# A nanobody against a YchJ family protein

A tryptophan sits on a helix among tyrosines and acidic side chains at the binding site of our target, a YchJ family protein from Pedobacter chitinilyticus. However plausible they look, the structures and binding effects here are computed, not measured.

Target sequence: MICSCSSGKPYAQCCEVYHLKEALPQSAELLMRSRYSAYALHLIDYLWDTTHPAKRQLYNKVDMAQWARANHWLKLEIVSAKKHVVEFKAYYQKGLQQYVHHERSQFKKEKEQWYYFSGDHFH

Starting nanobody: EVQLVESGGGLVQTGGSLRLSCTASGSTDDFALMGWYRQVPGTQYELVAGIRYSGELLYEDSVKGRFTISRDNAKNTLYLQMNSLKPEDTGMYYCAGLGFFPSRYSWGQGTQVTVSS

The two are predicted to dock like this:
Amino acid sequence: MICSCSSGKPYAQCCEVYHLKEALPQSAELLMRSRYSAYALHLIDYLWDTTHPAKRQLYNKVDMAQWARANHWLKLEIVSAKKHVVEFKAYYQKGLQQYVHHERSQFKKEKEQWYYFSGDHFH
Amino acid sequence: EVQLVESGGGLVQTGGSLRLSCTASGSTDDFALMGWYRQVPGTQYELVAGIRYSGELLYEDSVKGRFTISRDNAKNTLYLQMNSLKPEDTGMYYCAGLGFFPSRYSWGQGTQVTVSS
Repeated sequence: MICSCSSGKPYAQCCEVYHLKEALPQSAELLMRSRYSAYALHLIDYLWDTTHPAKRQLYNKVDMAQWARANHWLKLEIVSAKKHVVEFKAYYQKGLQQYVHHERSQFKKEKEQWYYFSGDHFH
Repeated sequence: EVQLVESGGGLVQTGGSLRLSCTASGSTDDFALMGWYRQVPGTQYELVAGIRYSGELLYEDSVKGRFTISRDNAKNTLYLQMNSLKPEDTGMYYCAGLGFFPSRYSWGQGTQVTVSS
């Protein structure tokens, strides 16, 4: 199975190691890819655990699960990646309509672990 | 980015009622939480009432039984019915939505509610 993060690698050799907690993503980009693939696979605990603790409290797992399941995740395109900032396009389908979400996201590293912190829409 | 516009604020006497409206420029289906926040002068923003993505309703304790939040998804509009208003309800009321993608708040410009004794 090709990884849904759009790396072109098999899942078992890409995001699965992070989802099984056998390794931690070592960059914001790797975390972003692993979170996208977690949305596609509905791995809600992974999404929760990789959301920064200060932001995590604004959400709940039931909402995240319902939202992730309401979308069919198609493709991820990494436009650019810096140490703490990843710009990406996420392609998804809701019902019969396809959408492109273009975001510049901020990531923070704390105690050697990367977390998603926040993002802004492009345009 | 979804824009939020509040209306319905004004001056009302103690015991009166107001209905606030917040109209969104587009779909709010992707908000994890959408609600009303108020700022009393000299204080931080506090959640007055909210609706989670799941439909769960949240109310600040001081407004329970007096305020009712509701949403009309077909009109992309959030409402706050405020009954039995008190002077301490005076403040600027903001409509806000917390997004899943991106993870950030979208805020309206606010509408003033003033409750006279």

Numbering is sequential along each chain, not by an antibody scheme. At the start, binder D30 in CDR1, Y53 in CDR2, and F100 and F101 in CDR3 all touch that tryptophan, target W67. Each step modifies the running best, initially this design.

## The helix around target W67

Might the F100Y variant be expected to bind more poorly? Yes, poorer binding is expected. Like phenylalanine, tyrosine rests against target Y59, D63, M64 and W67, and its backbone adds a hydrogen bond to target Y39. However, binder S103 loses its hydrogen bonds to target Y59 and Y116, so accommodating the hydroxyl may disturb the loop.

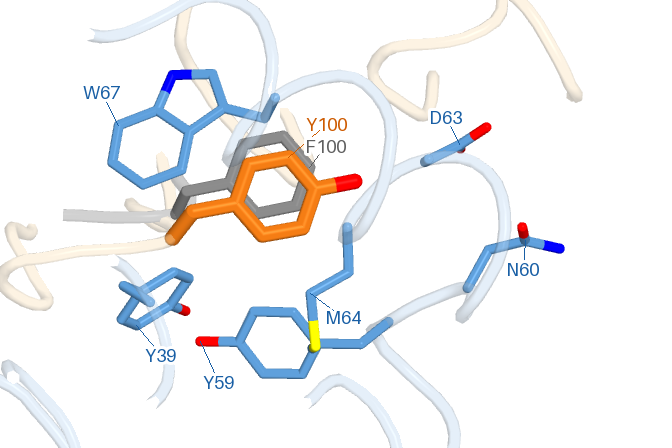
F100Y, with the old side chain gray, the new one orange, and target residues including Y59, D63 and W67 blue. Only one of the repeated predictions is pictured each time, with dashes for its possible hydrogen bonds; a bond that most other predictions lack is treated as absent in the text.

Does F100L make this a better or a worse binder? A far worse one, by prediction. No reliable bound arrangement emerges, so there are no new contacts to inspect. Leucine keeps the hydrophobicity but may be too small to replace a ring spanning target Y59, D63, M64 and W67.

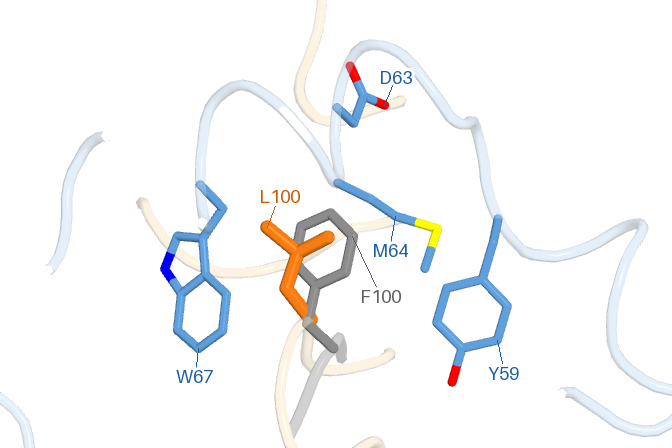
F100L beside target Y59, D63, M64 and W67.

Can the Y53H variant out-bind the running best? No, it is predicted to fall far short. The CDR2 tyrosine lies along target D63, Q66 and W67, whereas the histidine variant cannot be placed with confidence. A smaller, more polar ring may cover this helix poorly.

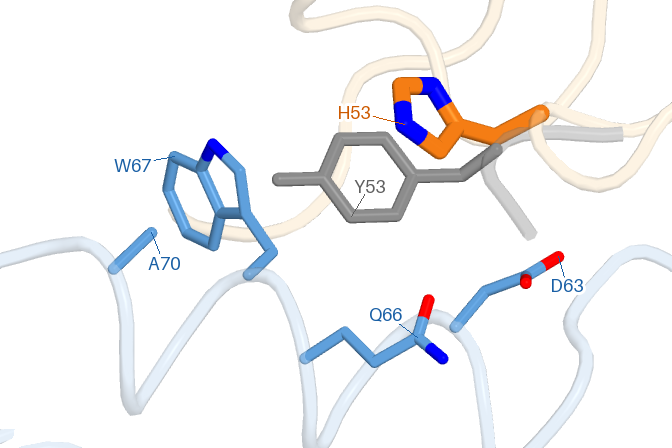
Y53H with target D63, Q66, W67 and A70.

Is F100H something I'd regret ordering? Probably; predicted binding gets much worse. The complex becomes uncertain, which suggests that histidine's polar ring is a poor substitute for phenylalanine beside target M64 and W67.

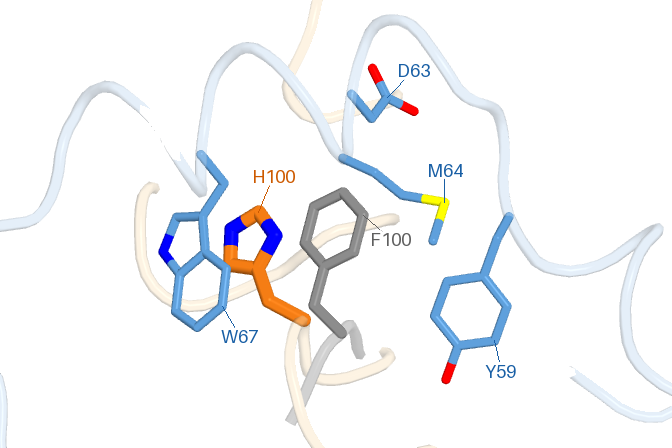
F100H among target Y59, D63, M64 and W67.

Might S54R with F100L be expected to weaken binding? Yes, severely, and the binder's placement is again unresolved. In the running best, S54 in CDR2 hydrogen-bonds to target D63 through both side chain and backbone. Arginine could disrupt that fit, but F100L is very damaging alone, so arginine's effect is unknown.

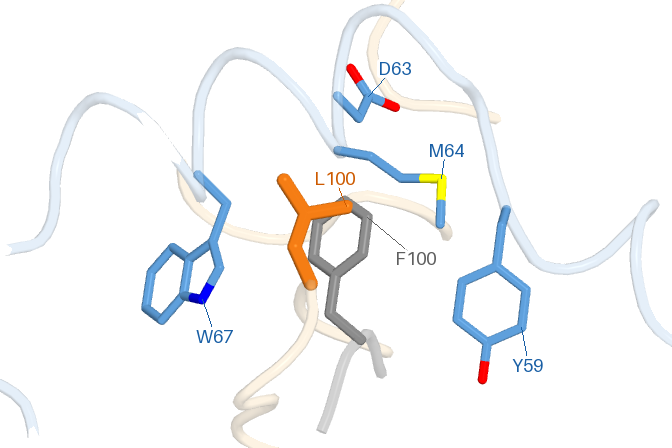
The F100L substitution near target Y59, D63, M64 and W67.

## CDR3 and the aromatic pocket

Do F101L and P102V together make a better or a worse binder? A better one, as modelled, and both enter the running best. Binder F101 reaches into a pocket of target Y39, W67, W73, F88, A90 and H101; leucine keeps W67 and otherwise meets target M32 and Y36. Valine keeps proline's contact with target E103 and trades H101, G119 and H121 for F88. A smaller side chain and a freer backbone may seat the loop better, though this step cannot separate them.

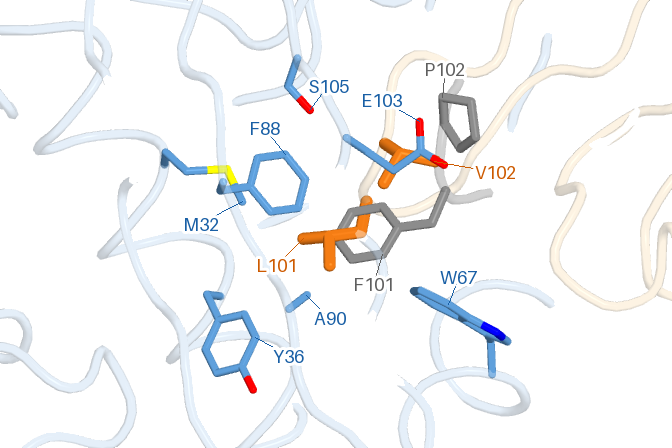
F101L and P102V with target M32, Y36, W67, F88 and E103.

Can G99Y out-bind the running best? No, it falls short in the prediction. This CDR3 position keeps its backbone hydrogen bond to target Y59, and the new ring meets target H101. Binder D29 and D30 gain contacts too, but R52 in CDR2 loses its bond to the target Y59 backbone. The contacts do not clearly explain the decline.

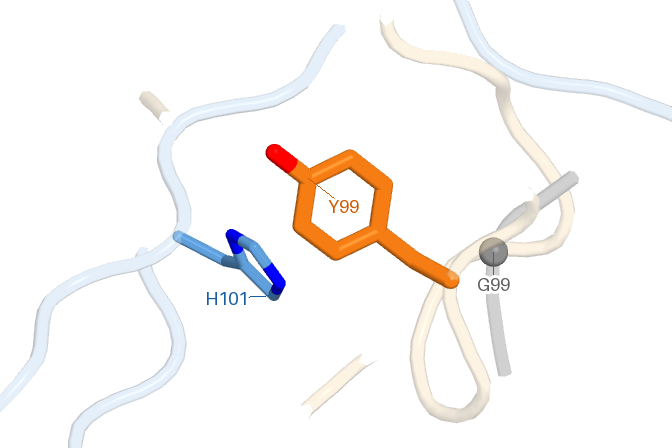
G99Y next to target H101.

Would I regret ordering L101F with S103P? Probably; computed binding is far worse. Phenylalanine returns to the pocket around target W73, while proline meets target K55, Y59, Y116 and F117, where serine only grazes Y116. Binder R52 loses its bonds to the target backbone, and binder L33 leaves target L58. The pair may gain local contact at the expense of the other loops.

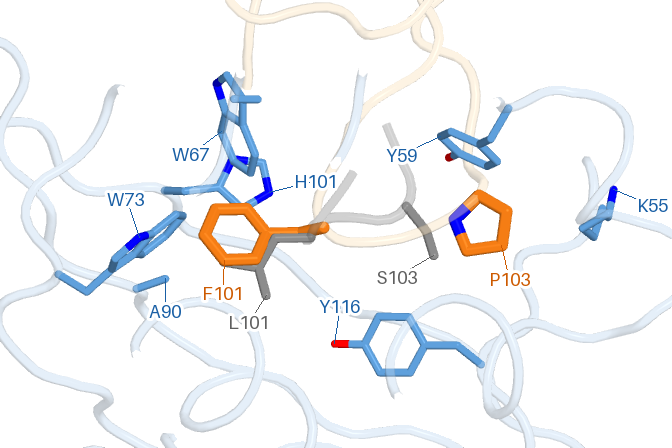
L101F and S103P with target K55, Y59, W67, W73 and Y116.

## Rings along the helix

Might F100W be expected to bind more poorly? No; binding should be similar, and the running best keeps phenylalanine. Tryptophan preserves the backbone bond to target Y39 and the contacts with D63, M64 and W67, adding target Y59. There seems to be room for a larger, mostly nonpolar ring, but no reward.

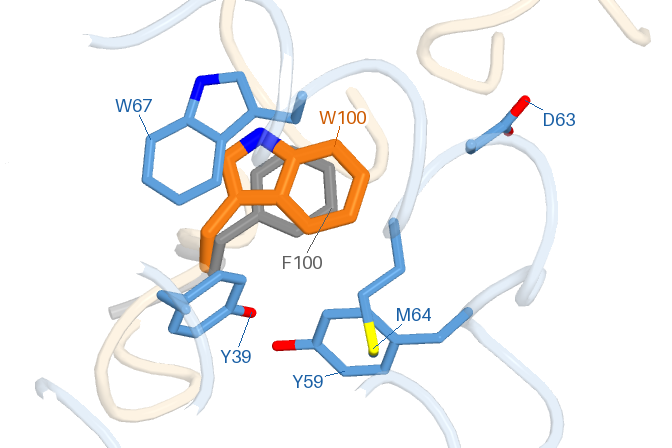
F100W against target Y39, Y59, D63, M64 and W67.

Is the binder better or worse with Y53I? Much worse, the prediction says. Isoleucine retains target D63 but loses Q66 and W67. Together with the histidine result, this suggests that the helix needs the reach and broad face of tyrosine.

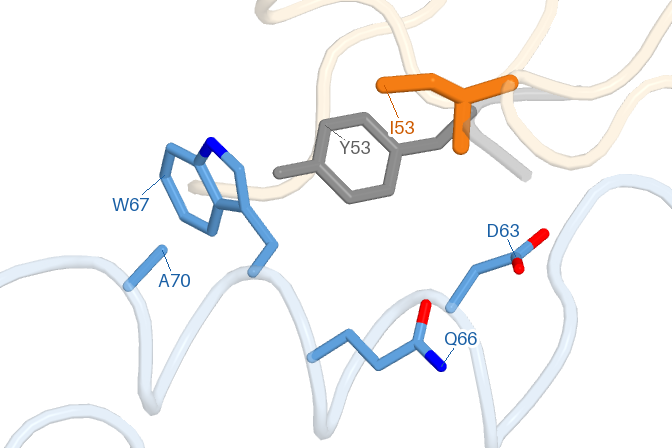
Y53I beside target D63, Q66, W67 and A70.

## Between target Y59 and the strands

Can S103L out-bind the running best? No, it is expected to fall well short. Serine's light touch on target Y116 gives way to leucine against target S118 and G119, and binder R104 gains a hydrogen bond to target H101. Leucine may sit awkwardly along this strand, but the contacts alone do not explain the loss.

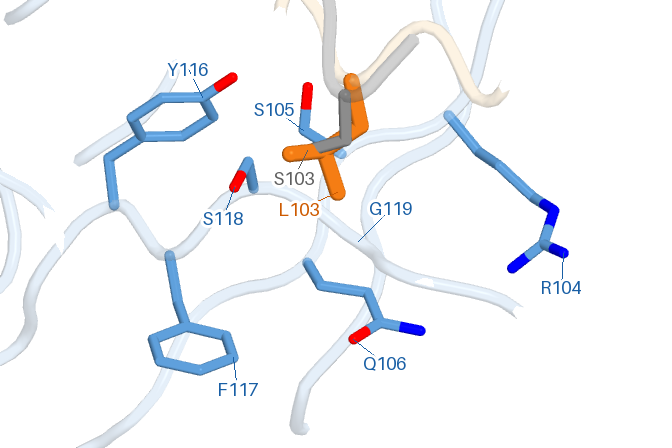
S103L near target Y116, F117, S118 and G119.

Are L101I and Y105N a pair I'd regret ordering? Probably; predicted binding gets worse. Isoleucine, branching nearer the backbone, keeps target W67 but exchanges M32 and Y36 for R35 and Y39. Further along CDR3, asparagine gives up tyrosine's contact with target G119 and only brushes D120. Either substitution could be responsible.

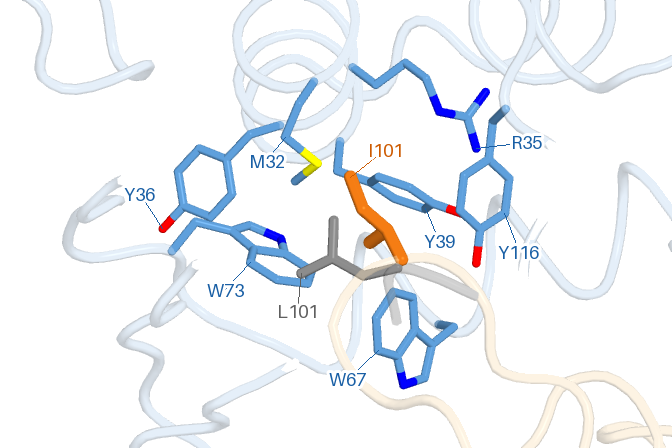
L101I among target M32, R35, Y36, Y39 and W67.

Might S103A be expected to bind more poorly? Yes, far more poorly. Alanine gains contact with target Y59 and a backbone hydrogen bond to target Y116. Yet binder L33 leaves target L58, and binder R52 loses target Y59 and N60. Those distant losses may outweigh the local gain.

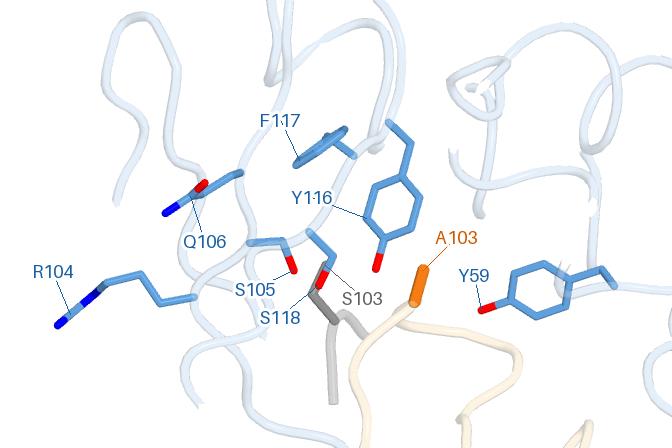
S103A with target Y59, Y116, F117 and S118.

Does S103P alone make a better or a worse binder? A better one, by prediction, and it joins the running best. Proline nestles against target Y59 and Y116, with a backbone hydrogen bond to target K55. Binder D29 and D30 gain contacts with target W67, although binder R52 loses its bonds to the target backbone.

Alanine reaches the same tyrosines, so the advantage may lie in how proline restrains the loop. The earlier L101F and S103P variant differs from this one only at binder position 101, which points to phenylalanine as the liability in that pair.

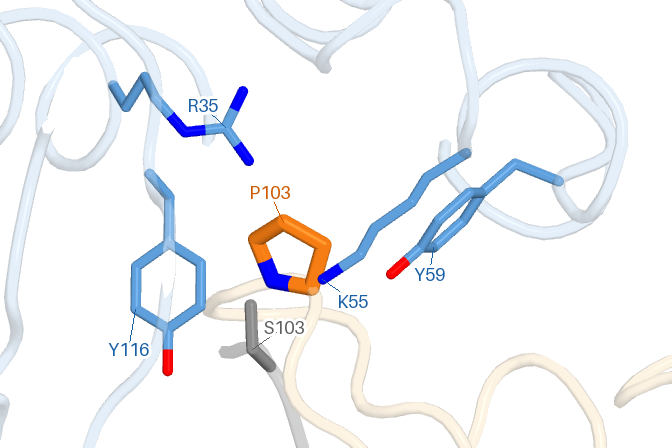
S103P with target R35, K55, Y59 and Y116, the old binder overlaid on the new pose.

Can P103W out-bind the running best? No, its predicted binding is far weaker. Tryptophan abandons target K55, Y59 and Y116 for target E103. The binder shifts, and CDR1 loses contacts with target W67 and Y92. The bulky ring probably cannot fit where proline sits.

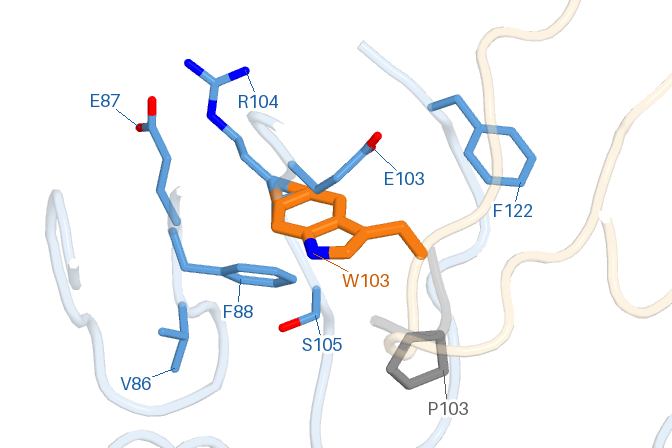
P103W near target F88, E103 and S105, the old binder overlaid on the new pose.

## Target H101 and the surrounding site

Is G99Y, on this running best, something I'd regret ordering? No, it improves predicted binding and is carried forward. As before, tyrosine keeps the backbone bond to target Y59 and meets target H101. This time binder L101 gains target Y39, binder V102 gains a backbone bond to target Y59, and binder D29 reaches target K94. The two G99Y variants differ only by S103P, so proline may shape the loop to accommodate the ring.

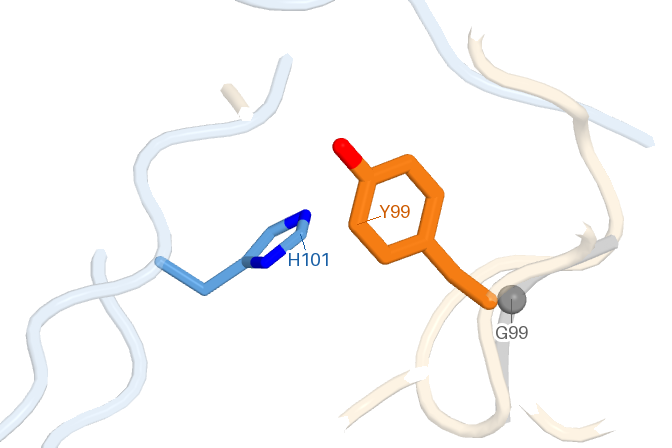
G99Y alongside target H101.

Might V102P be expected to bind more poorly? Yes, weaker binding is expected. Proline keeps target E103 but swaps H101 and Y116 for G119 and H121. Valine's backbone hydrogen bond to target Y59 also disappears, perhaps because proline has no amide hydrogen to donate or because it bends the loop differently.

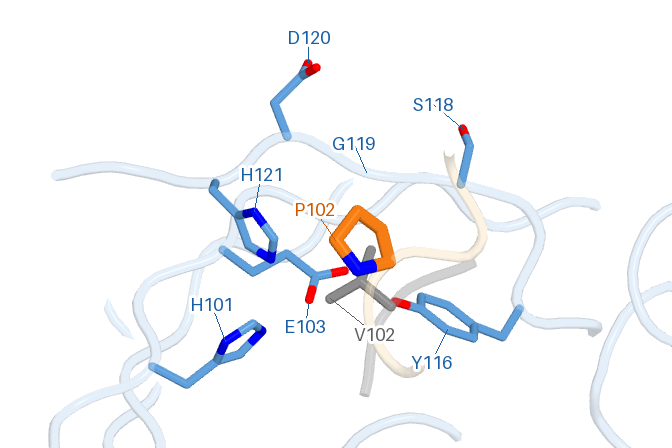
V102P with target H101, E103, Y116, G119 and H121.

Do D30N and L101W make a better or a worse binder? A worse one, as computed. Asparagine keeps the hydrogen bonds to target W67 and Y92 but, being neutral, loses the salt bridge to target K94. Tryptophan gains target A90 and Y92 and loses Y39, while binder Y99 and V102 both leave target H101. Lost charge, crowding or both could account for the result.

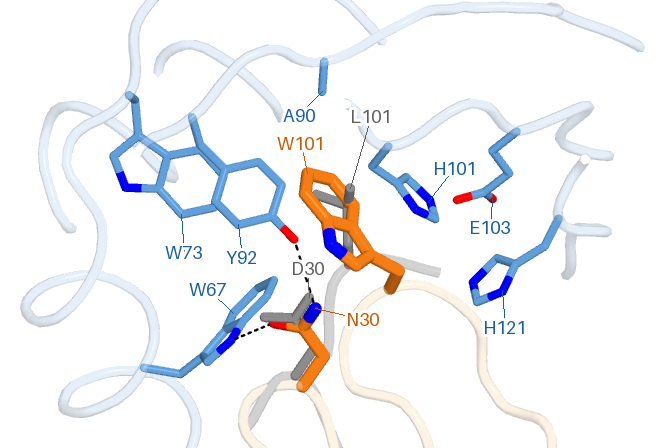
L101W and D30N with target W67, W73, A90, Y92 and H101.

Can Y53L with F100W out-bind the running best? No, the pair is predicted to fall far short. Leucine touches target W67 but loses D63 and Q66, while tryptophan retains phenylalanine's contacts and adds target Y59. Binder D30 loses its hydrogen bond to target W67. Y53L is the likelier cause, since F100W alone is neutral, though in an earlier background.

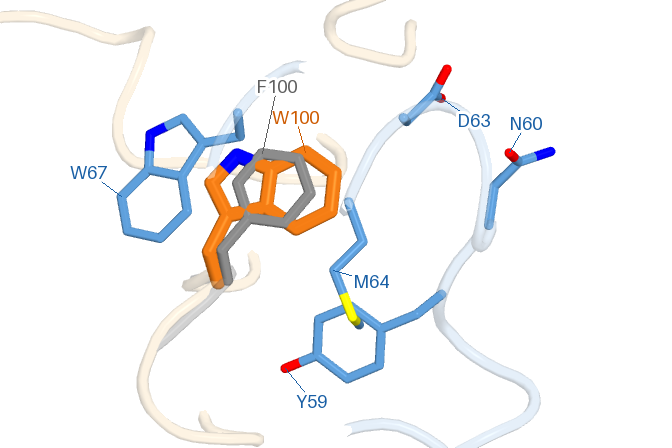
F100W beside target Y59, N60, D63, M64 and W67.

## What this target wants

The best design overall carries G99Y, F101L, P102V and S103P, and is predicted to bind far better than the start, with a confidently modelled interface.

Final nanobody: EVQLVESGGGLVQTGGSLRLSCTASGSTDDFALMGWYRQVPGTQYELVAGIRYSGELLYEDSVKGRFTISRDNAKNTLYLQMNSLKPEDTGMYYCAGLYFLVPRYSWGQGTQVTVSS

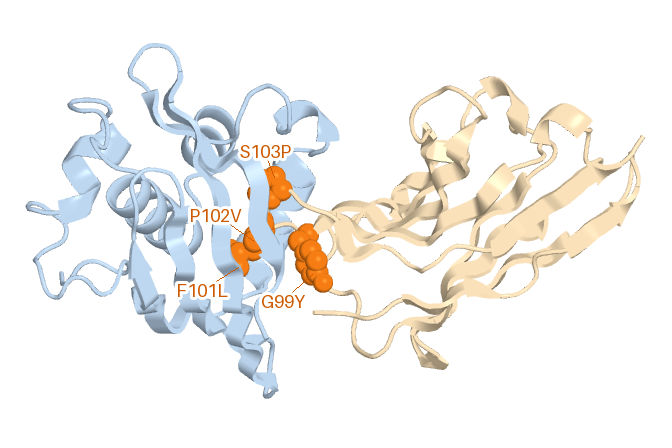
The whole final complex, with the target pale blue, the binder pale orange, and side chains that differ from the start as orange spheres.

The predictions favor a binder that surrounds target W67 using all three CDRs. Along that helix, they prefer tyrosine at binder position 53 and phenylalanine or tryptophan at 100. Binder D30 supplies hydrogen bonds and a salt bridge to target K94, although its charge is never tested alone.

In CDR3, they favor moderately sized hydrophobic side chains: L101 in the aromatic pocket, V102 against the strands, and P103 between target Y59 and Y116. Binder Y99, resting on target H101, helps only with that proline present, so a rejected substitution can deserve another try once its neighbors change.

The predictions argue against histidine or aliphatic residues at binder position 53; leucine, histidine or tyrosine at 100; and alanine, leucine or tryptophan at 103. In the remodelled loop, they also disfavor restoring F101 or P102. Extra contacts at one residue are a poor guide unless the rest of the interface holds together.